A tyrosine stands on a strand of the head-to-tail stopper, the target in this study, with a second tyrosine just two positions along. Neighbouring strands add aliphatic side chains, and a nearby helical stretch carries alanine, valine and glutamate. The binder is a 65-residue minibinder.

Target sequence: MSDQRSRVLAGVTRALAEVGEDLTVSRTVTTPNPSNPTLPGVTETTVHSCRGYVYPLEKWDPSTMTRNTVTMVIMDTKSFDPPFVPERGDVVTDGRGREYRLLDRQNPRLLGDDMAFIHPTGAA

Starting binder sequence: SDYFDVDLTEAIRNASFDDRGVLILNVPAPDGSLPRPRVDPGIEVLSPIPSQDDDGPAYDIILRR

Computed backbone of the complex, before any changes:
């Protein structure tokens, strides 16, 4: 019931505090040049910090009969300052400066979708 | 609501921990029960994280050596 959900949510936060790292998530928006829309637009980047972890996940691909490694990012939903929901296209930067572009979020089926943000990633 | 036992000793022995001593294993949980992993001494089991894999409900188990 809600006690199981609450315990798992607290456990995710503890686990990522213990073994995770500080990540940044960047979102870039380009707005048209207000004086002349045919000119290149203005690009603005917003940055949010969170606690998370980047890890390899091996997946079997039945269409190619191969195993593929996908770099995954898991992020603590409550650790964003300010609050933020990452989306496909956002870029995660780890503590060593490596960048990962988020793909579509995986939505966990168990205990609700606010337990963690989990994204496969591609090249930034 | 109940737990289910899962023996991870062989999977952990055959896996590679990262440079922080961390390993994440995906464990299927088709009925939604929480896993109760068996591991060798010296392996710390952190919280399971609800996950989704291609075959249905699962947990990602965070382990630390």
């Amino acid at each position: 019931m809600s006690d199981q959900r609450s315990r798992v949510l607290a456990g995710v936060t503890r686990a990522l505090a213990e073994v995770g790292e500080d990540l940044t998530v960047s979102r870039t928006v380009t707005t048209p040049n207000p004086s002349n829309p045919t000119l290149p637009g203005v690009t603005e980047t917003t940055v949010h910090s969170c606690r998370g972890y980047v890890y390899p996940l091996e997946k079997w691909d039945p269409s190619t009969m191969t195993r593929n490694t996908v770099t995954m990012v898991i992020m603590d939903t409550k650790s964003f300052d300010p609050p933020f929901v990452p989306e496909r296209g956002d870029v995660v930067t780890d503590g060593r400066g490596r960048e990962y572009r988020l793909l579509d979020r995986q939505n966990p089926r168990l205990l609700g979708d606010d337990m963690a943000f989990i994204h496969p990633t591609g090249a930034a | 609501s109940d737990y289910f036992d899962v023996d991870l000793t062989e999977a952990i022995r055959n896996a590679s921990f990262d440079d922080r001593g961390v390993l994440i294993l995906n464990v299927p949980a088709p009925d939604g029960s929480l896993p109760r992993p068996r591991v060798d001494p010296g392996i710390e089991v952190l919280s399971p994280i609800p996950s989704q894999d291609d075959d249905g409900p699962a947990y990602d188990i965070i382990l630390r050596r």

Every structure and outcome here comes from computation, and none has been checked in the laboratory. Each mutant is built on the running best and compared with it. At first that is the starting design, which the predictions cannot place reliably on the target.

What does D19→A, in a binder loop, do?

Result: There is no appreciable predicted change. Removing the negative charge leaves the binding position as uncertain as before, so no contact can be assigned to either side chain. The starting design remains the running best.

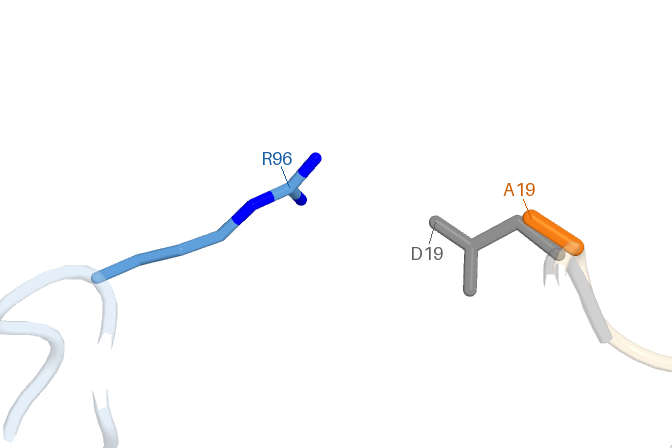
Binder D19→A is shown near target R96, with the old side chain in gray, the new one in orange and target residues in blue. Throughout, dashed lines are the polar contacts of just the one model drawn; the text counts only contacts that most of the models share.

How does the binder fare with P50→W and Q52→I in its fourth strand and I62→T in its fifth?

Result: The three together bring a predicted loss and are dropped. The fourth strand becomes more hydrophobic and the fifth more polar, but neither design docks convincingly. Contacts cannot explain the loss, and no single substitution can be blamed.

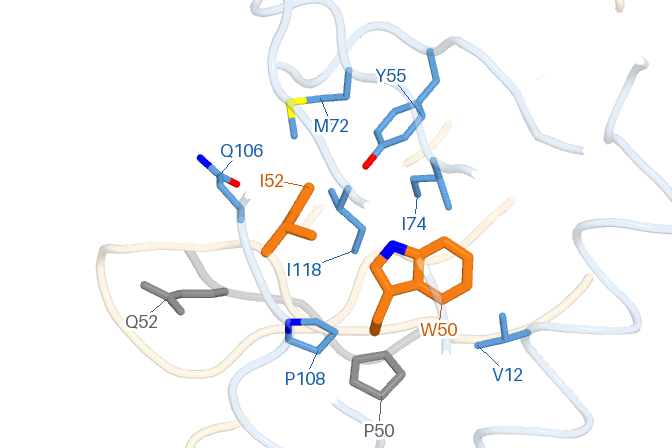
Binder P50→W and Q52→I are shown with target residues including Y55, Q106, P108 and I118.

What happens with D60→R, in the binder's fifth strand?

Result: The prediction is about level. Where the aspartate had no dependable placement, the arginine hydrogen-bonds to target Y55 and Q106 and lies against Y55 and I74. Its long chain and polar tip suit such a mixed surface, yet plausible contacts alone do not improve the design, and it is not kept.

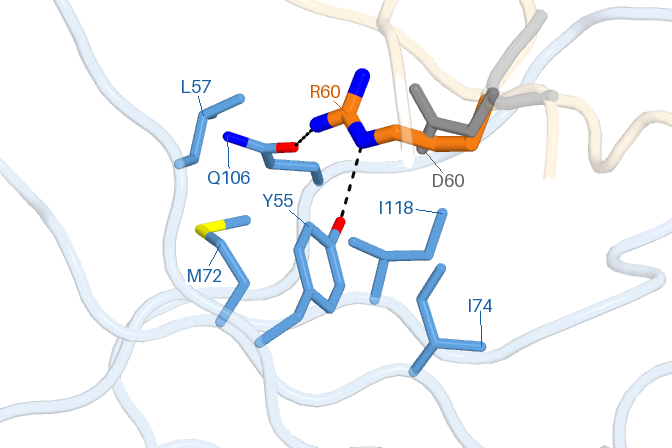
Binder D60→R is shown with target residues including Y55, I74 and Q106.

What comes of pairing Q52→T in the fourth strand with R64→V in the fifth?

Result: A predicted loss follows. Two long polar side chains give way to short, branched ones, and the binder still has no settled position. The cause is unclear, and the starting design stands.

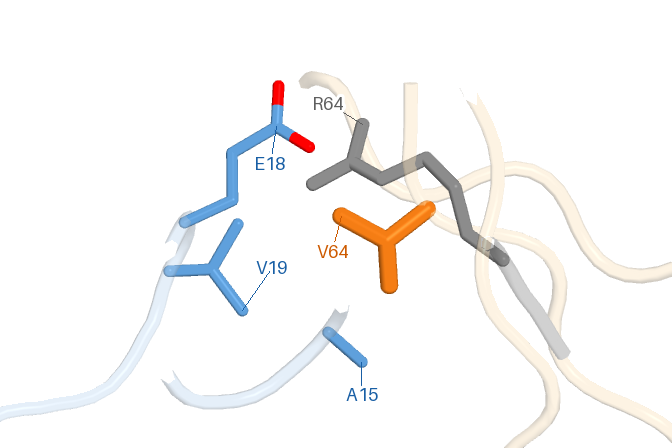
Binder R64→V is shown near target A15, E18 and V19, with the old binder laid onto the new pose.

What is the effect of L34→V, in the binder's third strand?

Result: It is essentially neutral in the predictions. Valine is shorter than leucine and generally comfortable in strands, but the docking stays uncertain with either, and leucine is retained.

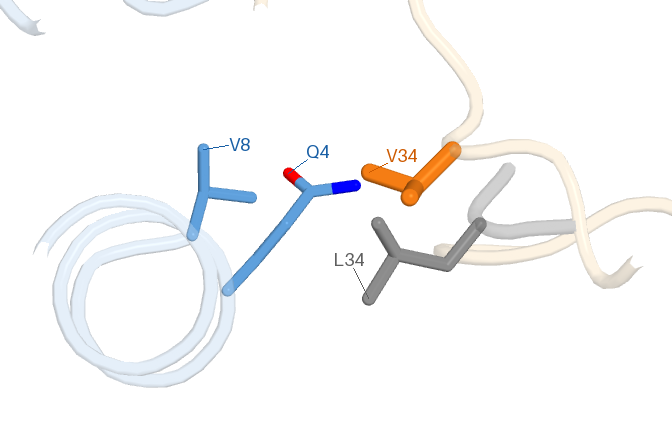
Binder L34→V is shown near target Q4 and V8.

What about I24→V in the second strand together with P48→V in the fourth?

Result: This mutant is a predicted gain and becomes the running best. The binder now has a defined position, with its V24 resting against target Y53 and Y55 and its V48 grazing target V8. Valine offers a compact nonpolar surface to the aromatic rings, while replacing proline restores a backbone NH and may regularize the strand. Either substitution, or both, could be responsible.

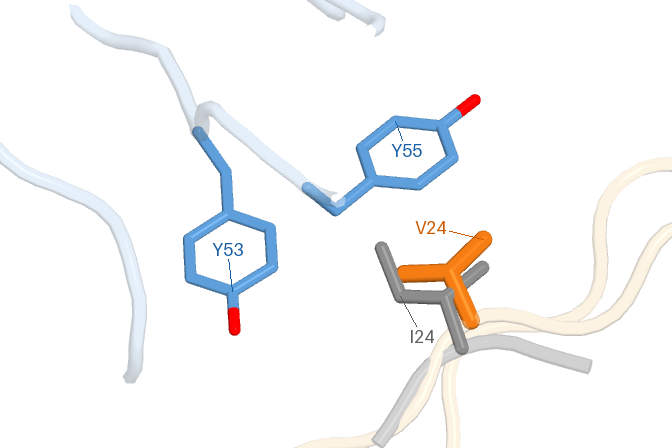
Binder I24→V is shown with target Y53 and Y55.

How does the design respond to L46→E, in the fourth strand?

Result: The predicted loss is large. The leucine sat against A15 and V19 on the target's helix, and with glutamate the binder can no longer be placed reliably. A charge is probably a poor match for that nonpolar patch, particularly with target E18 nearby. Leucine stays.

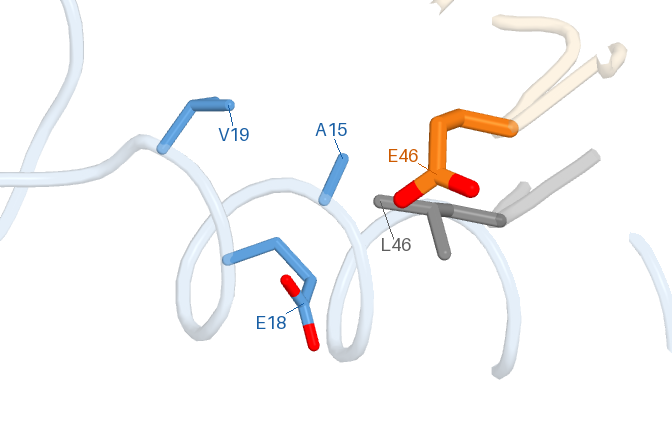
Binder L46→E is shown with target A15, E18 and V19.

What do S51→K and Q52→E in the fourth strand do alongside D60→A in the fifth?

Result: They yield a predicted gain, and all three enter the running best. Binder K51 hydrogen-bonds to target Q106, as the serine did, and also lays its longer chain against Q106 and I118. Binder Q52 had a backbone hydrogen bond to Q106 and touched target L111; E52 pairs with Q106 backbone to backbone.

Binder position 60 gives up its hydrogen bond to target Y55, and the alanine only brushes Y55 and I118. Binder S47 also loses its bond to the backbone of target V12. Exchanging polar contacts for nonpolar ones may help, but the credit belongs to the set.

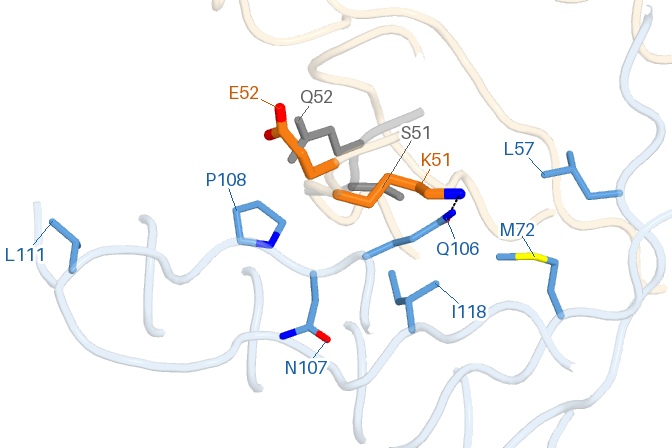
Binder S51→K and Q52→E are shown with target residues including Q106, L111 and I118.

What follows from D53→Y, in the loop after the binder's fourth strand?

Result: It registers as a predicted loss and is discarded. The aspartate made only slight contact with target Q106, whereas the tyrosine leans on target L57 and K59. The added contact does not explain the decline; perhaps aspartate better supports the loop's shape.

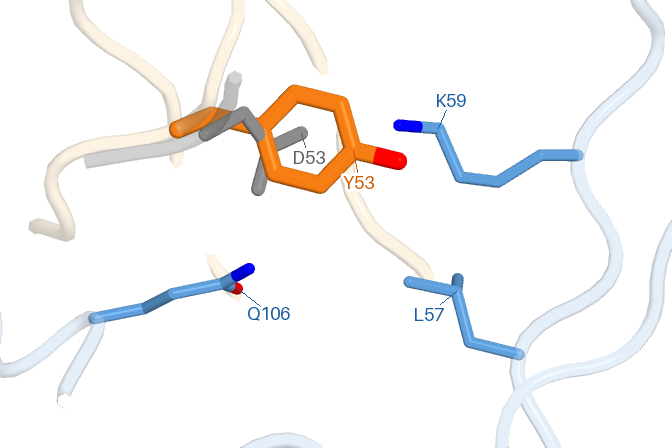
Binder D53→Y is shown with target L57, K59 and Q106.

Where does N26→Y, in the second strand, leave the design?

Result: It leaves it with a large predicted loss. The asparagine fitted against target L57, which the tyrosine hardly reaches, and the salt bridge between binder D54 and target K59 disappears. The ring may be too bulky to settle here without disturbing its surroundings. Asparagine is kept.

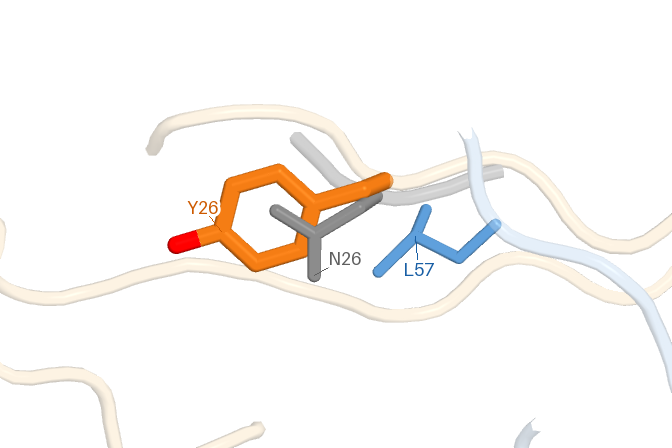
Binder N26→Y is shown with target L57.

What does V24→A, also in the second strand, do?

Result: A large predicted loss rules it out. Valine touched both target Y53 and Y55; alanine meets Y55 and L57 instead, and the binder shifts. New hydrogen bonds form, including ones from the backbones of binder A24 and N26 to that of target E58. However, binder D18 loses its hydrogen bond to Y53, and binder V22 leaves target V19 and Y53. A lone methyl group seems too small to hold the original arrangement.

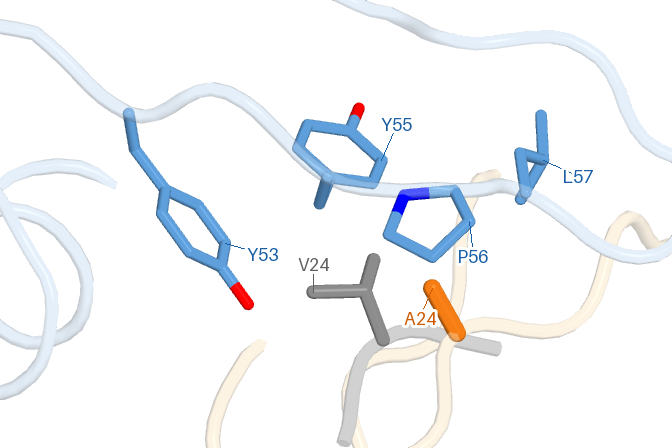
Binder V24→A is shown with target Y53, Y55, P56 and L57.

How does L46→N, in the fourth strand, compare with the running best?

Result: It too is a large predicted loss and is set aside. Leucine's contact with target A15 and V19 gives way to uncertain docking. Asparagine is uncharged and close to leucine in size, which suggests that glutamate's trouble went beyond charge: this patch appears to need a nonpolar partner.

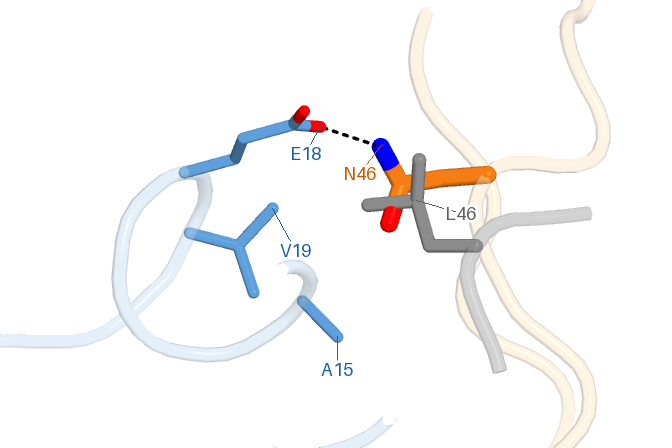
Binder L46→N is shown with target A15, E18 and V19.

What happens with A60→M, in the fifth strand?

Result: The outcome is a predicted loss, so alanine remains. Methionine sits more fully against target Y55 and I118, and binder I49 reaches target P108. But binder V24 parts from target Y53, K51 no longer lies against target Q106, and E52 loses its backbone bond to Q106. Binder E44 also comes close to the like-charged target E18.

The extra bulk may unsettle this particular fit. Arginine was neutral here earlier, though in a design that had no settled position to disturb.

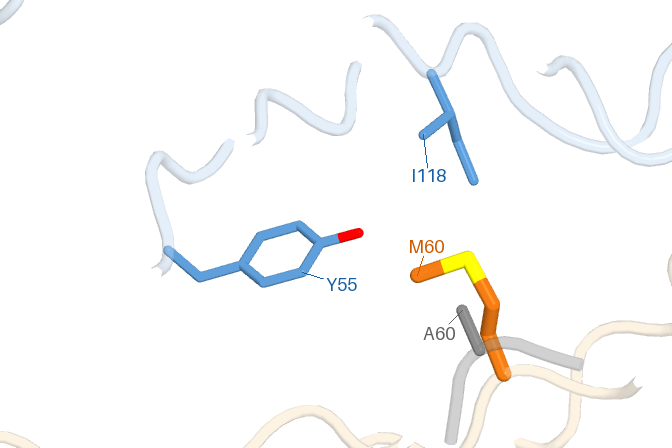
Binder A60→M is shown with target Y55 and I118.

What is the effect of K51→S, which restores the original fourth-strand residue?

Result: Little changes in the prediction, and lysine is retained. Its hydrogen bond to target Q106 and its close fit against Q106 and I118 become light touches on Q106, N107, P108 and I118. Binder E52 loses its backbone bond to Q106, while binder R64 gains contact with target E18. The lysine therefore seems inessential to the earlier three-substitution gain.

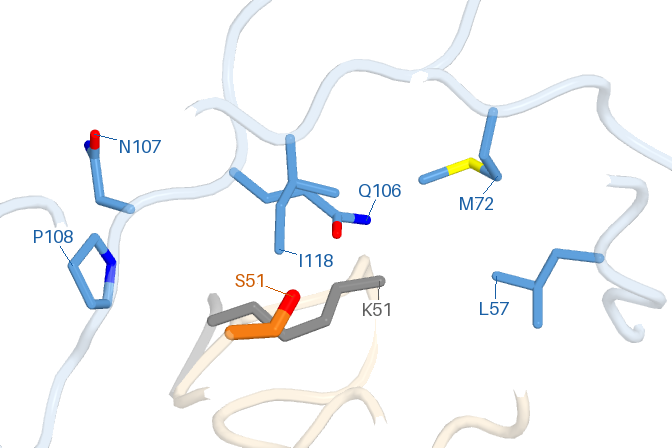
Binder K51→S is shown with target residues including Q106, N107, P108 and I118.

How does the binder fare with L46→H, in the fourth strand?

Result: This is a predicted loss, though milder than with glutamate or asparagine. Histidine keeps contact with target A15 but trades V19 for E18, to which it hydrogen-bonds. Binder I62 picks up target V19, while binder I49 leaves target V12, K51 loosens from target Q106, and D54 loses its salt bridge to target K59. The ring probably replaces only part of leucine's nonpolar surface, and leucine stays.

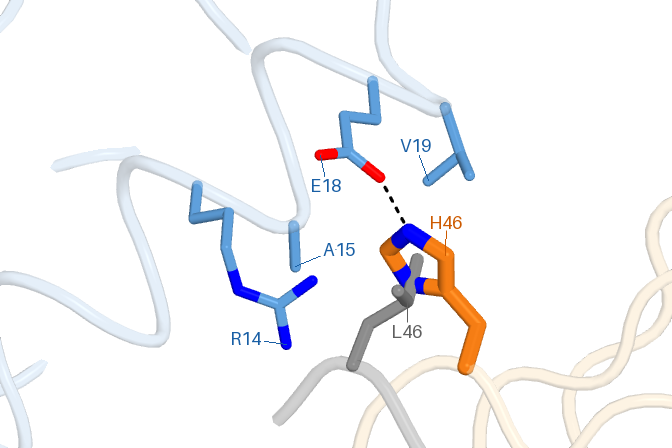
Binder L46→H is shown with target R14, A15, E18 and V19.

What comes of S47→A, next along the same strand?

Result: A predicted gain makes it the running best. Serine skimmed target G11, V12 and A15, and alanine just touches A15. No contact is added, but the serine had already lost its hydrogen bond to the target, so removing an unpaired hydroxyl beside a nonpolar surface may be the benefit.

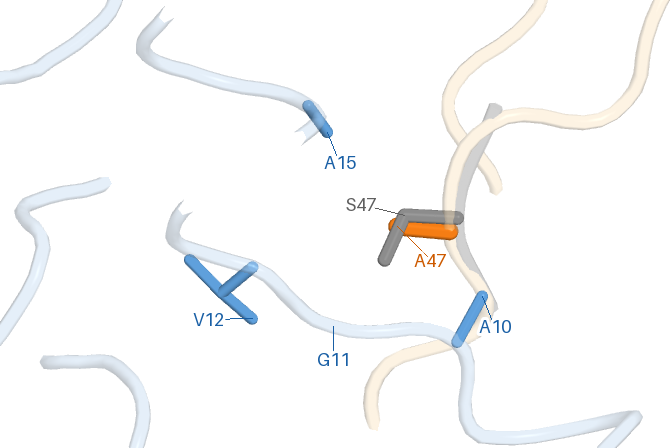
Binder S47→A is shown with target A10, G11, V12 and A15.

What does L34→I, in the third strand, do?

Result: It gives a predicted gain and is carried into the running best. Leucine had no consistent contact with the target, and isoleucine only grazes target Q4, which hardly explains the outcome. An effect on the binder's own fold is possible. Valine, branched in the same way, made no difference in the starting design, so branching alone is not an established cause.

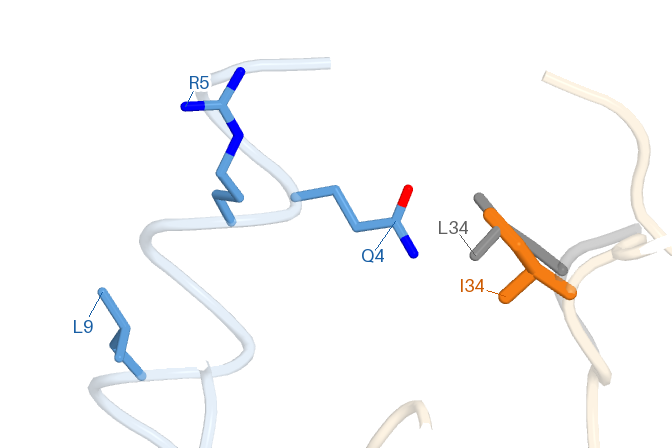
Binder L34→I is shown with target Q4, R5 and L9.

And what about D18→S, in a binder loop?

Result: The prediction is practically unchanged, so aspartate is kept. Its hydrogen bond to target Y53 is reduced to a faint contact, while binder I49 gains contact with target I74. The bond appears dispensable, or the new contact offsets it.

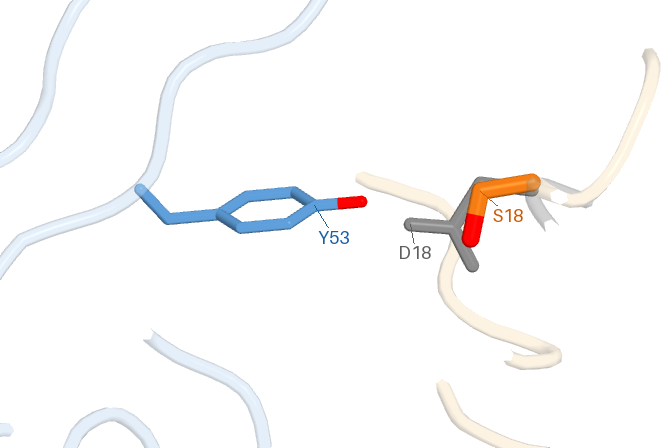
Binder D18→S is shown with target Y53.

The best design overall carries I24→V, L34→I, S47→A, P48→V, S51→K, Q52→E and D60→A. It is a large predicted gain over the start, and its interface is modelled with confidence.

Final binder sequence: SDYFDVDLTEAIRNASFDDRGVLVLNVPAPDGSIPRPRVDPGIEVLAVIPKEDDDGPAYAIILRR

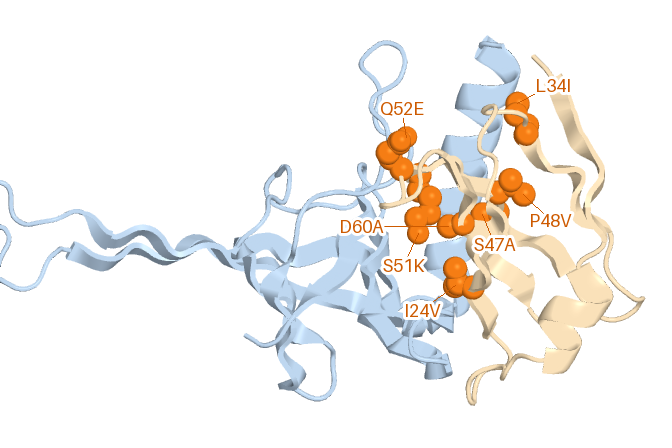
The final complex is shown with the target in pale blue, the binder in pale orange and side chains that differ from the start as orange spheres.

So what does this target want from a binder? The predictions favor a nonpolar core of well-matched size. The strongest evidence is for leucine at binder position 46, against target A15 and V19, and valine at 24, against target Y53 and Y55. Binder V22 spans target V19 and Y53, I49 covers target V12, and P50 meets target P108 and M115, although these were not varied individually. Alanine is favored at binder positions 47 and 60, isoleucine at 34, and asparagine over tyrosine at 26.

Polar contacts surround this core in the model. Binder D54 and R64 form salt bridges with target K59 and E18, and binder R20 hydrogen-bonds to the target backbone at E18, V19 and G20. Binder K51 and E52 engage target Q106 and binder D18 engages target Y53, but serine does about as well at either 51 or 18.

The predictions disfavor polar or charged side chains at binder position 46, alanine at 24, tyrosine at 26 or 53, and methionine at 60. They favor preserving the fit across both the target's helix and its tyrosine pair over adding a local contact at that fit's expense.